The antibody fragment studied here covers a surface of ribonuclease P protein component 4, from Nanoarchaeota, that is rich in arginine and lysine and includes an aromatic patch. The structures and binding effects described are computational predictions, not measurements.

Target sequence: MKQKKSKYIYDNIAIDRIRYLYKLSIENIDNIDLSRRYIFILWKIKNKARIRLPDDIRNKFCKRCYTPWIIGKTLRIRIRKGRIIYSCLYCGKVKRFIIRKNLKNI

Starting binder: VH: QVQLLQSGAELVRPGASVTLSCKASGYTFTSYDMHWVKQTPVRGLDWIGAFLVGIGGSASNQKVKGRAILTADKSSSTAYMELRSLTSEDSAVYYCTRSRPGGALDVWGTGTTVTVSS VL: DVLMTQTPLSLPVSLGGQASISCRSSQSLDDDDGYNDLEWYLQKPGQSPKLLIYKVSNRFSGVPDRFSGSGSGTDFTLKISRVETEDLGVYYCFQYPFPSGTFGGGTKLEIK

The predicted pose of the binder on its target:
């Protein structure tokens, strides 16, 4: 059946477009609205293709305001009580990652 | 002083289209997203979609996809929603409401009543 | 898409009493960020909705401290202590993980 090969091909094309758009967003960080537009487009591609974002991109932008995250410019990171706390400096959204539970499972 | 002024009531026939407007004042229009919310007595509030004014994109819920066109004119600080192929189920009060990107719906318009009748 | 279920649909309360409104989501709101973006709105009769609570528990400007929000995961609660006549109306929970937003079905707060 050609359906499995077609889905694989479409997913790879979508991933390539997503990586290119992410690169453009970072290159244009000094024009934050344009940078956010690139993230918005890649998010729409990801949702239409119903795929998971590449691991190296997945946590590198704000899912509420589509701001790419650059530590010290658009992102603040703090470590508190066994958690990593990301704060989007554009919209104030906070994202937490639990560290110590993951380390126990290694 | 922040205000969202909505267009007046609309009486339309089934199958027609309607365009609702929402004129913003008292703030920087491009710094906020504009949302549209439908209200009926039976279903209460239904989020229709948003236009991301700063980046020029839109999204809408699946029930109105293809029928709801969300736009804005930055020069007049006015957001628009066009609803196409109207049915009686589209009879409702429609609100515009703003948010900061990633923020809550902090200012609401007064609503526009749309009546779809044979 | 995420479904938001509010209970109860109607909540009679005595003046000065306490009200508790529940909102449940079909999916956990915690999975992506460690904080929930759940909001509460009040619509008084004949008025547009107004923002009460954002990010689960933060009161919007001008909202009295007798309103409090709490919850995590799929379960969220709005509590109103010392209910007053100006608190009457329909309460809605809302979440907006772009690209879609969803309101709960509403809870009408009314006097016994």
């Amino acid at each position: 059946m050609k359906q499995k090969k077609s889905k694989y091909i479409y997913d790879n094309i979508a991933i390539d477009r997503i990586r290119y758009l992410y690169k453009l967003s970072i290159e244009n960080i000094d024009n934050i609205d344009l940078s956010r537009r690139y993230i918005f487009i890649l998010w729409k591609i990801k949702n239409k293709a119903r795929i998971r974002l590449p691991d190296d991109i997945r946590n590198k932008f704000c899912k509420r305001c589509y701001t790419p995250w650059i530590i010290g410019k658009t992102l603040r990171i703090r470590i508190r009580k066994g958690r990593i706390i990301y704060s989007c400096l554009y919209c104030g959204k906070v994202k937490r990652f639990i560290i110590r539970k993951n380390l126990k499972n290694i | 002083q922040v205000q969202l002024l909505q267009s007046g009531a609309e009486l339309v026939r089934p199958g027609a289209s309607v365009t609702l407007s929402c004129k913003a004042s008292g703030y920087t229009f491009t710094s906020y997203d504009m949302h549209w919310v439908k209200q009926t007595p039976v279903r209460g509030l239904d989020w229709i979609g948003a236009f991301l004014v700063g980046i020029g994109g839109s999204a809408s819920n699946q029930k109105v996809k293809g029928r709801a066109i969300l736009t804005a004119d930055k020069s007049s600080s006015t957001a628009y929603m066009e609803l196409r192929s109207l049915t009686s189920e589209d009879s409702a009060v429609y609100y515009c409401t703003r948010s900061r990107p990633g923020g809550a719906l902090d200012v609401w318009g007064t609503g526009t009543t749309v009546t779809v009748s044979s | 898409d995420v479904l938001m279920t509010q209970t109860p649909l109607s909540l009679p309360v005595s003046l000065g009493g306490q009200a508790s409104i529940s909102c449940r989501s079909s999916q956990s709101l915690d999975d992506d960020d460690g904080y929930n973006d759940l909001e509460w709105y009040l619509q008084k009769p004949g008025q547009s909705p107004k923002l009460l609570i954002y990010k689960v528990s933060n009161r919007f400007s001008g909202v009295p401290d007798r309103f409090s929000g709490s919850g995590s995961g799929t379960d969220f609660t709005l509590k109103i202590s010392r209910v007053e006549t100006e608190d009457l109306g329909v309460y809605y929970c809302f979440q907006y993980p772009f690209p879609s937003g969803t309101f709960g079905g509403g809870t009408k707060l009314e006097i016994k």

Binder residues carry H: (heavy chain) or L: (light chain), and target residues have no prefix. Numbering is sequential along each chain rather than by an antibody scheme.

At the start, CDR-H2 lies against the target helix bearing R36, R37 and F40, while CDR-H3 meets R64 and Y90. L:F98 rests on F40, W43 and Y66, and acidic light-chain residues pair with R64 and K93. Each design is made from, and compared with, the best so far, called the parent.

## Design 1: CDR-L3

Q: True or false: L:P99→M changes predicted binding very little.

A: False; predicted binding improves. The proline only grazes W43 and N47, whereas methionine packs against Y66, and neighboring L:F98 gains a backbone hydrogen bond with K63. A longer, flexible, nonpolar side chain seems to suit the aromatic patch. This design becomes the parent.

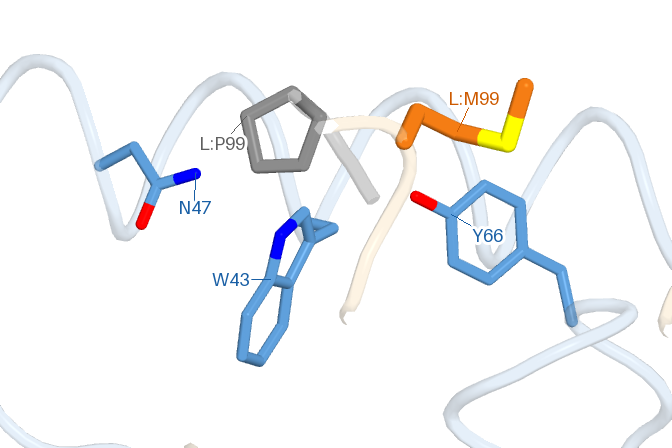
L:P99→M near W43, N47 and Y66, with the old side chain gray, the new one orange and target residues blue. The close-ups each come from a single predicted structure, whose polar contacts are dashed; the text counts only contacts that most of the models share.

## Design 2: CDR-H3

Q: Is H:P101→M + H:G103→L + H:A104→Y bad news for binding?

A: Yes, predicted binding suffers badly, and the binder cannot be placed reliably. In the parent, H:P101 packs on R36 and Y90, H:G103 brushes R64, and H:A104 makes no lasting contact. Larger side chains may crowd the loop, but no single mutation can be blamed. The parent stays.

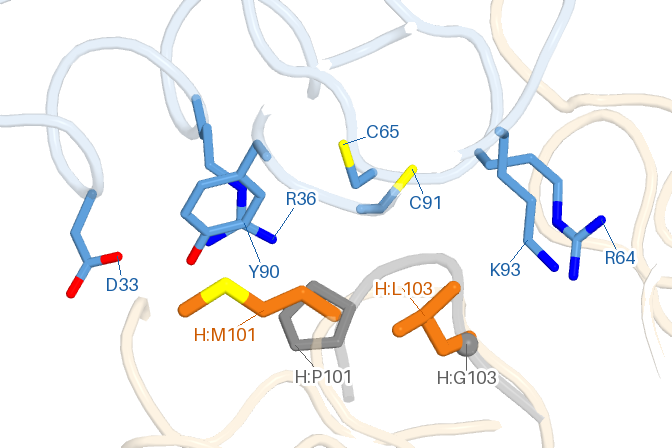
H:P101→M and H:G103→L laid onto the parent's pose, near R36, R64 and Y90.

## Design 3: CDR-L3

Q: How does L:F98→P stack up against the parent?

A: Ahead of it in predicted binding. Proline keeps the packing on W43, K63 and Y66, but gives up F61 and the backbone bond with K63. L:M99 trades its packing on Y66 for a backbone hydrogen bond to it. The contacts alone do not explain the gain; proline may hold the loop in a favorable shape. The mutation is kept.

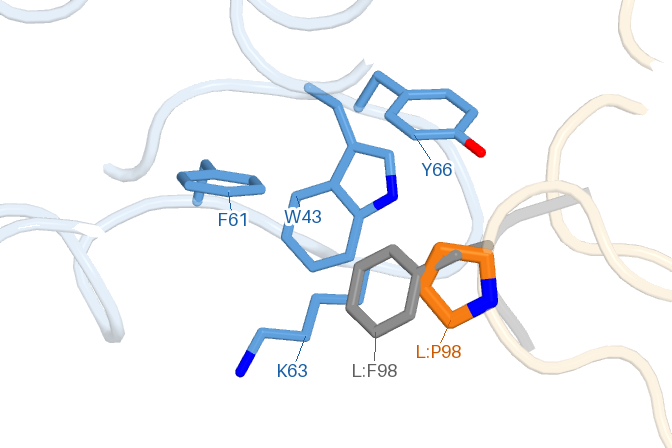
L:F98→P beside W43, F61, K63 and Y66.

## Design 4: CDR-H2, CDR-H3 and CDR-L1

Q: Does H:V53→P + H:A104→V + L:G34→D weaken the interaction?

A: No, the modelled interaction tightens. H:53 stays clear of the target and H:104 still just brushes R64. L:D34 packs on K95, where glycine had no stable contact, and its negative charge plausibly suits this basic strand. Elsewhere, L:Y96 gains packing on R64 and H:I55 loses D33. The credit cannot be divided, and all three mutations carry forward.

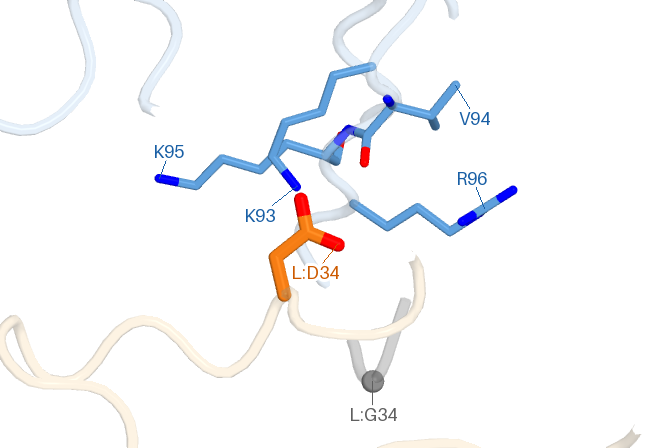
L:G34→D beside K93, V94, K95 and R96, with the parent laid onto the new pose.

## Design 5: CDR-H3

Q: Is H:P101→T a stronger or weaker binder than the parent?

A: Weaker, in the prediction. Threonine packs on C65 and C91 instead of R36 and Y90. R64 also loses its hydrogen bond from the H:G103 backbone and its packing with L:Y96. The proline ring probably both fits this spot and steadies the loop, so it stays.

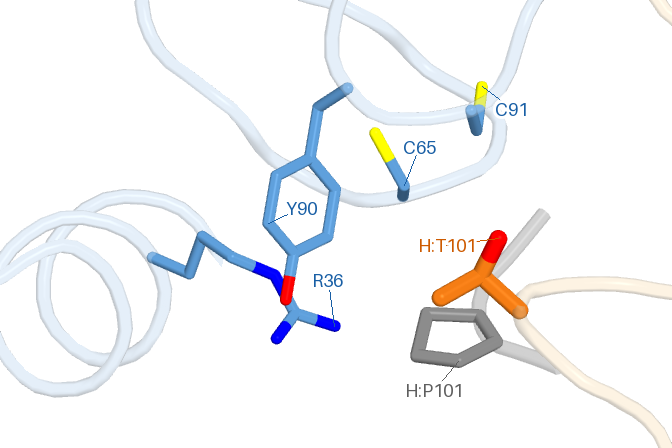
H:P101→T among R36, C65, Y90 and C91.

## Design 6: CDR-H2

Q: What does H:I55→F + H:G57→N do to affinity?

A: It lowers predicted affinity sharply, leaving no dependable pose. The parent's H:I55 nestles against R36, R37 and F40, while H:G57 skims F40. A rigid ring may fit poorly there, or a polar amide may be unwelcome beside F40. Neither mutation is kept.

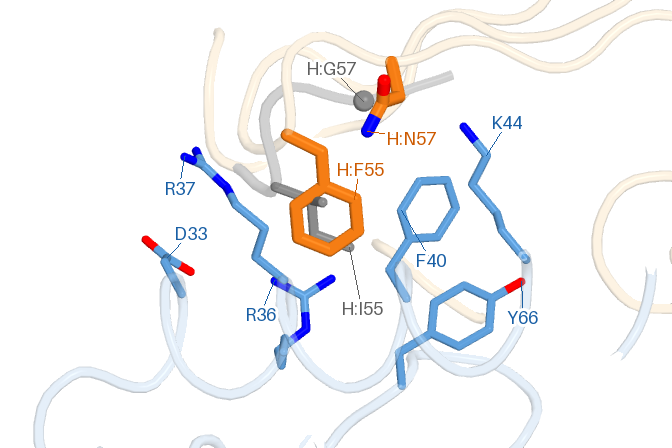
H:I55→F and H:G57→N near R36, R37 and F40.

## Design 7: CDR-H3, CDR-L1 and CDR-L3

Q: True or false: H:G102→R + L:D32→L + L:Y96→H leaves binding much the same.

A: False; predicted binding deteriorates greatly, and the binder's position becomes uncertain. In the parent, the H:G102 backbone hydrogen-bonds to R64, L:Y96 packs on R64, and L:D32 packs on K95. Adding a positive charge and removing a negative one likely works against this basic surface, though the effects are entangled. The parent stands.

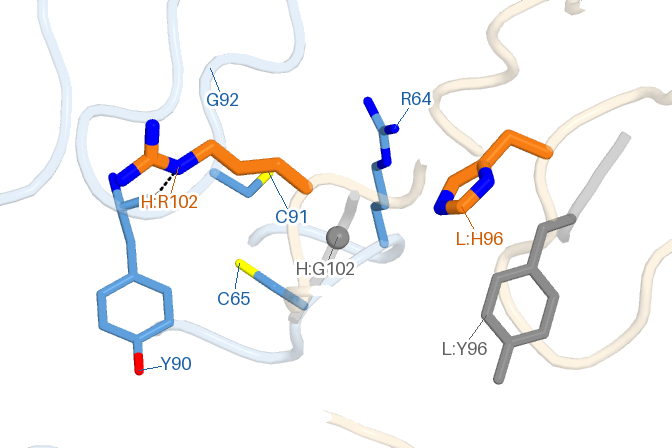
H:G102→R and L:Y96→H around R64, C65 and Y90.

## Design 8: CDR-H3

Q: Honestly, is H:G102→N bad news for binding?

A: Yes, computed binding suffers heavily. Asparagine preserves the backbone hydrogen bond to R64, but H:P101 loses its packing on R36. That seems little for so large a drop. Perhaps the loop needs glycine's small size or backbone freedom. Glycine is retained.

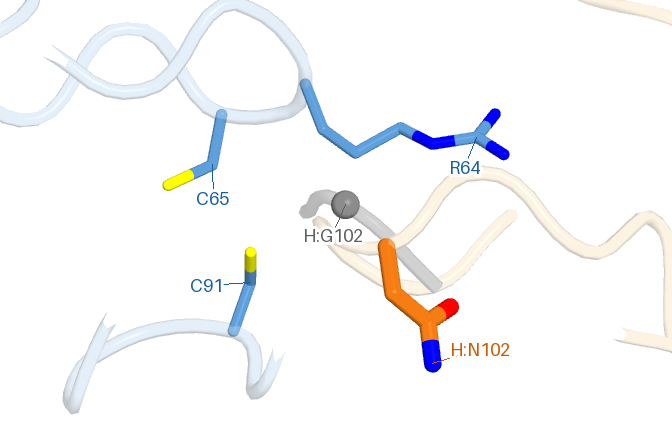
H:G102→N beside R64, C65 and C91.

## Design 9: CDR-H2 and CDR-H3

Q: How does H:I55→Q + H:G102→K compare with the parent?

A: Far behind it in predicted binding, with no trustworthy pose. Glutamine puts a polar group where isoleucine packed on R36, R37 and F40. Lysine adds bulk and positive charge where glycine bonded to R64. Since replacing H:G102 alone is already costly, this says little about glutamine. Both are discarded.

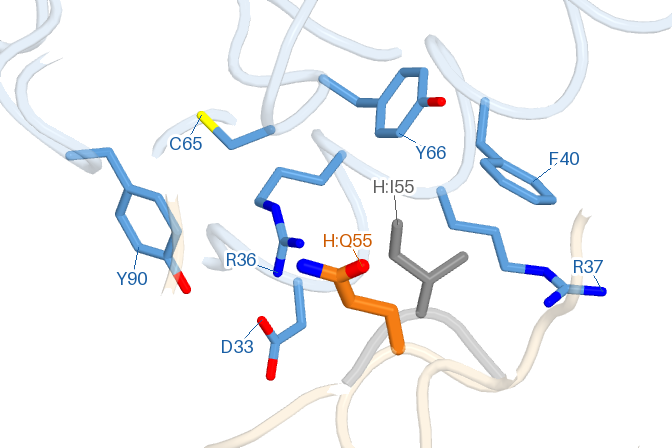
H:I55→Q laid onto the parent's pose, near R36, R37 and F40.

## Design 10: CDR-L3

Q: Does L:Y96→V weaken the interaction?

A: Yes, it greatly weakens the modelled interaction. Valine still packs on R64, but the salt bridge from L:E39 to R64 disappears and L:P98 loses Y66. New packing of L:D37 on R64 and L:M99 on Y66 does not compensate. Tyrosine's broad ring may hold the arginine in place for its acidic partner. The parent is unchanged.

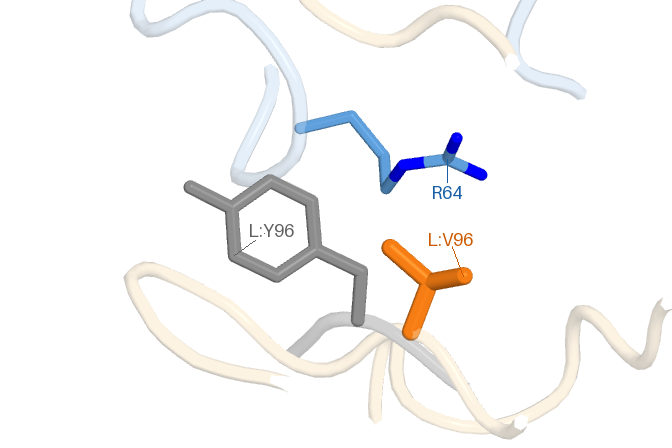
L:Y96→V next to R64.

## Design 11: CDR-L1 and CDR-L3

Q: Does L:D31→L + L:N36→H + L:P98→L make a stronger or weaker binder?

A: A much weaker one, by prediction. Leucine at L:31 forfeits the aspartate's salt bridge with R52 and finds no steady replacement. L:36 shifts from grazing V94 to grazing K93. L:L98 keeps W43 and K63 but loses Y66, which L:M99 picks up. The lost charge pair and the lost proline are both plausible causes. None of these mutations is kept.

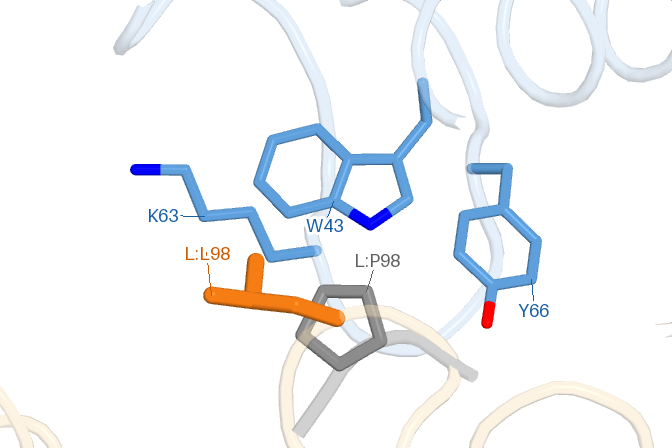
L:P98→L beside W43, K63 and Y66.

## Design 12: CDR-H2

Q: What does H:G54→R + H:G57→L do to affinity?

A: It raises predicted affinity. The glycines only skimmed D33 and F40. Now H:R54 packs on D33 and forms a salt bridge with it, exploiting an acidic spot on a mostly basic surface. H:L57 packs on R37, F40 and I41, covering nonpolar helix surface, and H:I55 regains D33. Either mutation or both could supply the gain. This design becomes the parent.

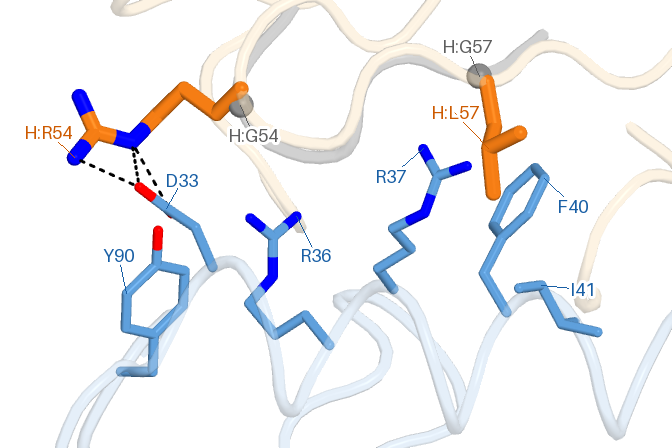
H:G54→R and H:G57→L against D33, R37, F40 and I41.

## Design 13: CDR-H2

Q: True or false: H:L57→F makes little difference to binding.

A: False; predicted binding deteriorates. Phenylalanine touches the same R37, F40 and I41, and L:D34 even gains a salt bridge with R83, so the contacts do not account for the loss. Leucine may simply fit the helix better than a flat ring does, and it remains.

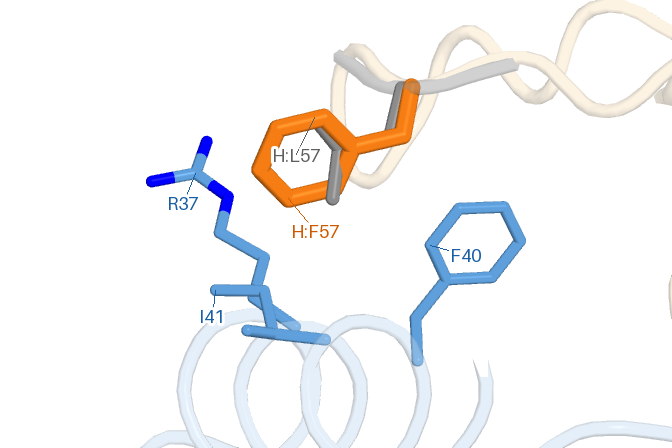
H:L57→F against R37, F40 and I41.

## Design 14: CDR-L3

Q: Is L:Y96→P + L:P98→R bad news for binding?

A: Yes, predicted binding suffers severely, and no convincing pose emerges. The mutations remove the tyrosine lying on R64 and the proline lying on W43, K63 and Y66. Moving proline could reshape the loop, and arginine could be repelled by K63 and R64. The parent stays.

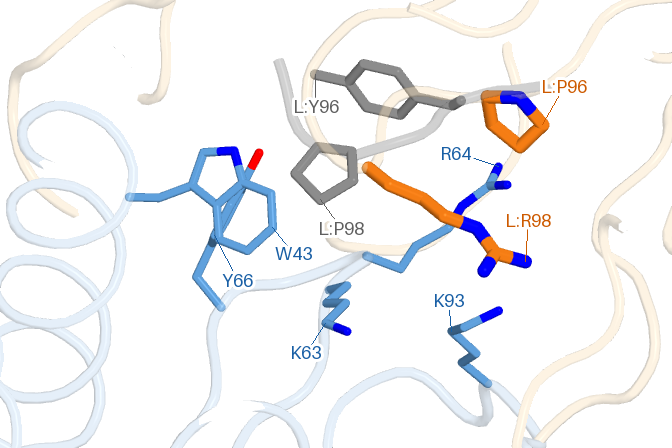
L:Y96→P and L:P98→R laid onto the parent's pose, near W43, K63, R64 and Y66.

## Design 15: CDR-H3

Q: How does H:P101→G stack up against the parent?

A: Far behind it in computed binding. Glycine loses the packing on R36 and Y90 and merely brushes R64. H:G102 loses its bond to R64, and H:R54 and H:I55 stop packing on D33, although L:P98 gains a backbone hydrogen bond to W43. As with threonine, losing the ring appears to unsettle contacts beyond this position. Proline stays.

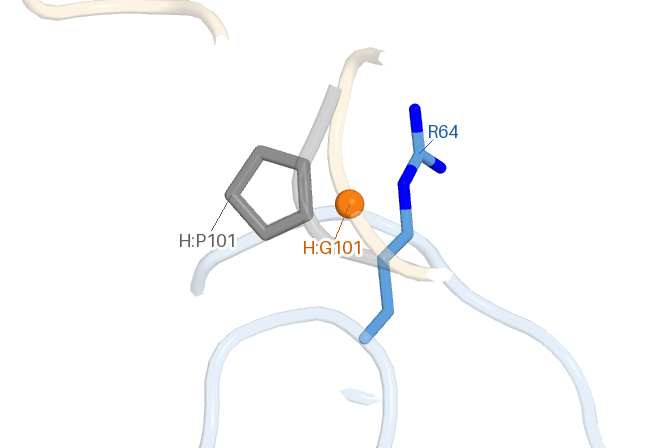
H:P101→G near R64, with the parent laid onto the new pose.

## The resulting binder

Design 12 is the best overall, with a confidently modelled interface and far better predicted binding than the start. It carries H:V53→P + H:G54→R + H:G57→L + H:A104→V + L:G34→D + L:F98→P + L:P99→M.

Final sequence: VH: QVQLLQSGAELVRPGASVTLSCKASGYTFTSYDMHWVKQTPVRGLDWIGAFLPRIGLSASNQKVKGRAILTADKSSSTAYMELRSLTSEDSAVYYCTRSRPGGVLDVWGTGTTVTVSS VL: DVLMTQTPLSLPVSLGGQASISCRSSQSLDDDDDYNDLEWYLQKPGQSPKLLIYKVSNRFSGVPDRFSGSGSGTDFTLKISRVETEDLGVYYCFQYPPMSGTFGGGTKLEIK

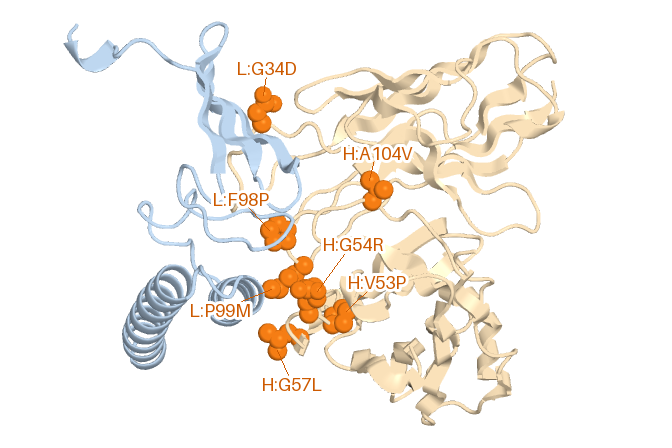
The final complex, with the target pale blue, the binder pale orange and side chains that differ from the start as orange spheres.

## What this target wants

Along the helix, the predictions favor aliphatic side chains at H:L52, H:I55 and H:L57 around F40, with H:R54 facing D33. On the aromatic patch of W43 and Y66, they favor compact L:P98 beside flexible L:M99.

R64 is a hub, held by the backbones of H:G102 and H:G103, the ring of L:Y96, and the charges of L:D37 and L:E39. Next to it, H:P101 packs on R36 and Y90. Aspartates in CDR-L1 complement the surrounding basic residues, including K46, R58, K93 and K95.

The predictions disfavor replacing H:P101 or H:G102, shrinking L:Y96, and putting phenylalanine at H:57. Less certainly, since these mutations come only in combinations, they discourage replacing H:I55, removing CDR-L1 acids, or adding positive charge near R64.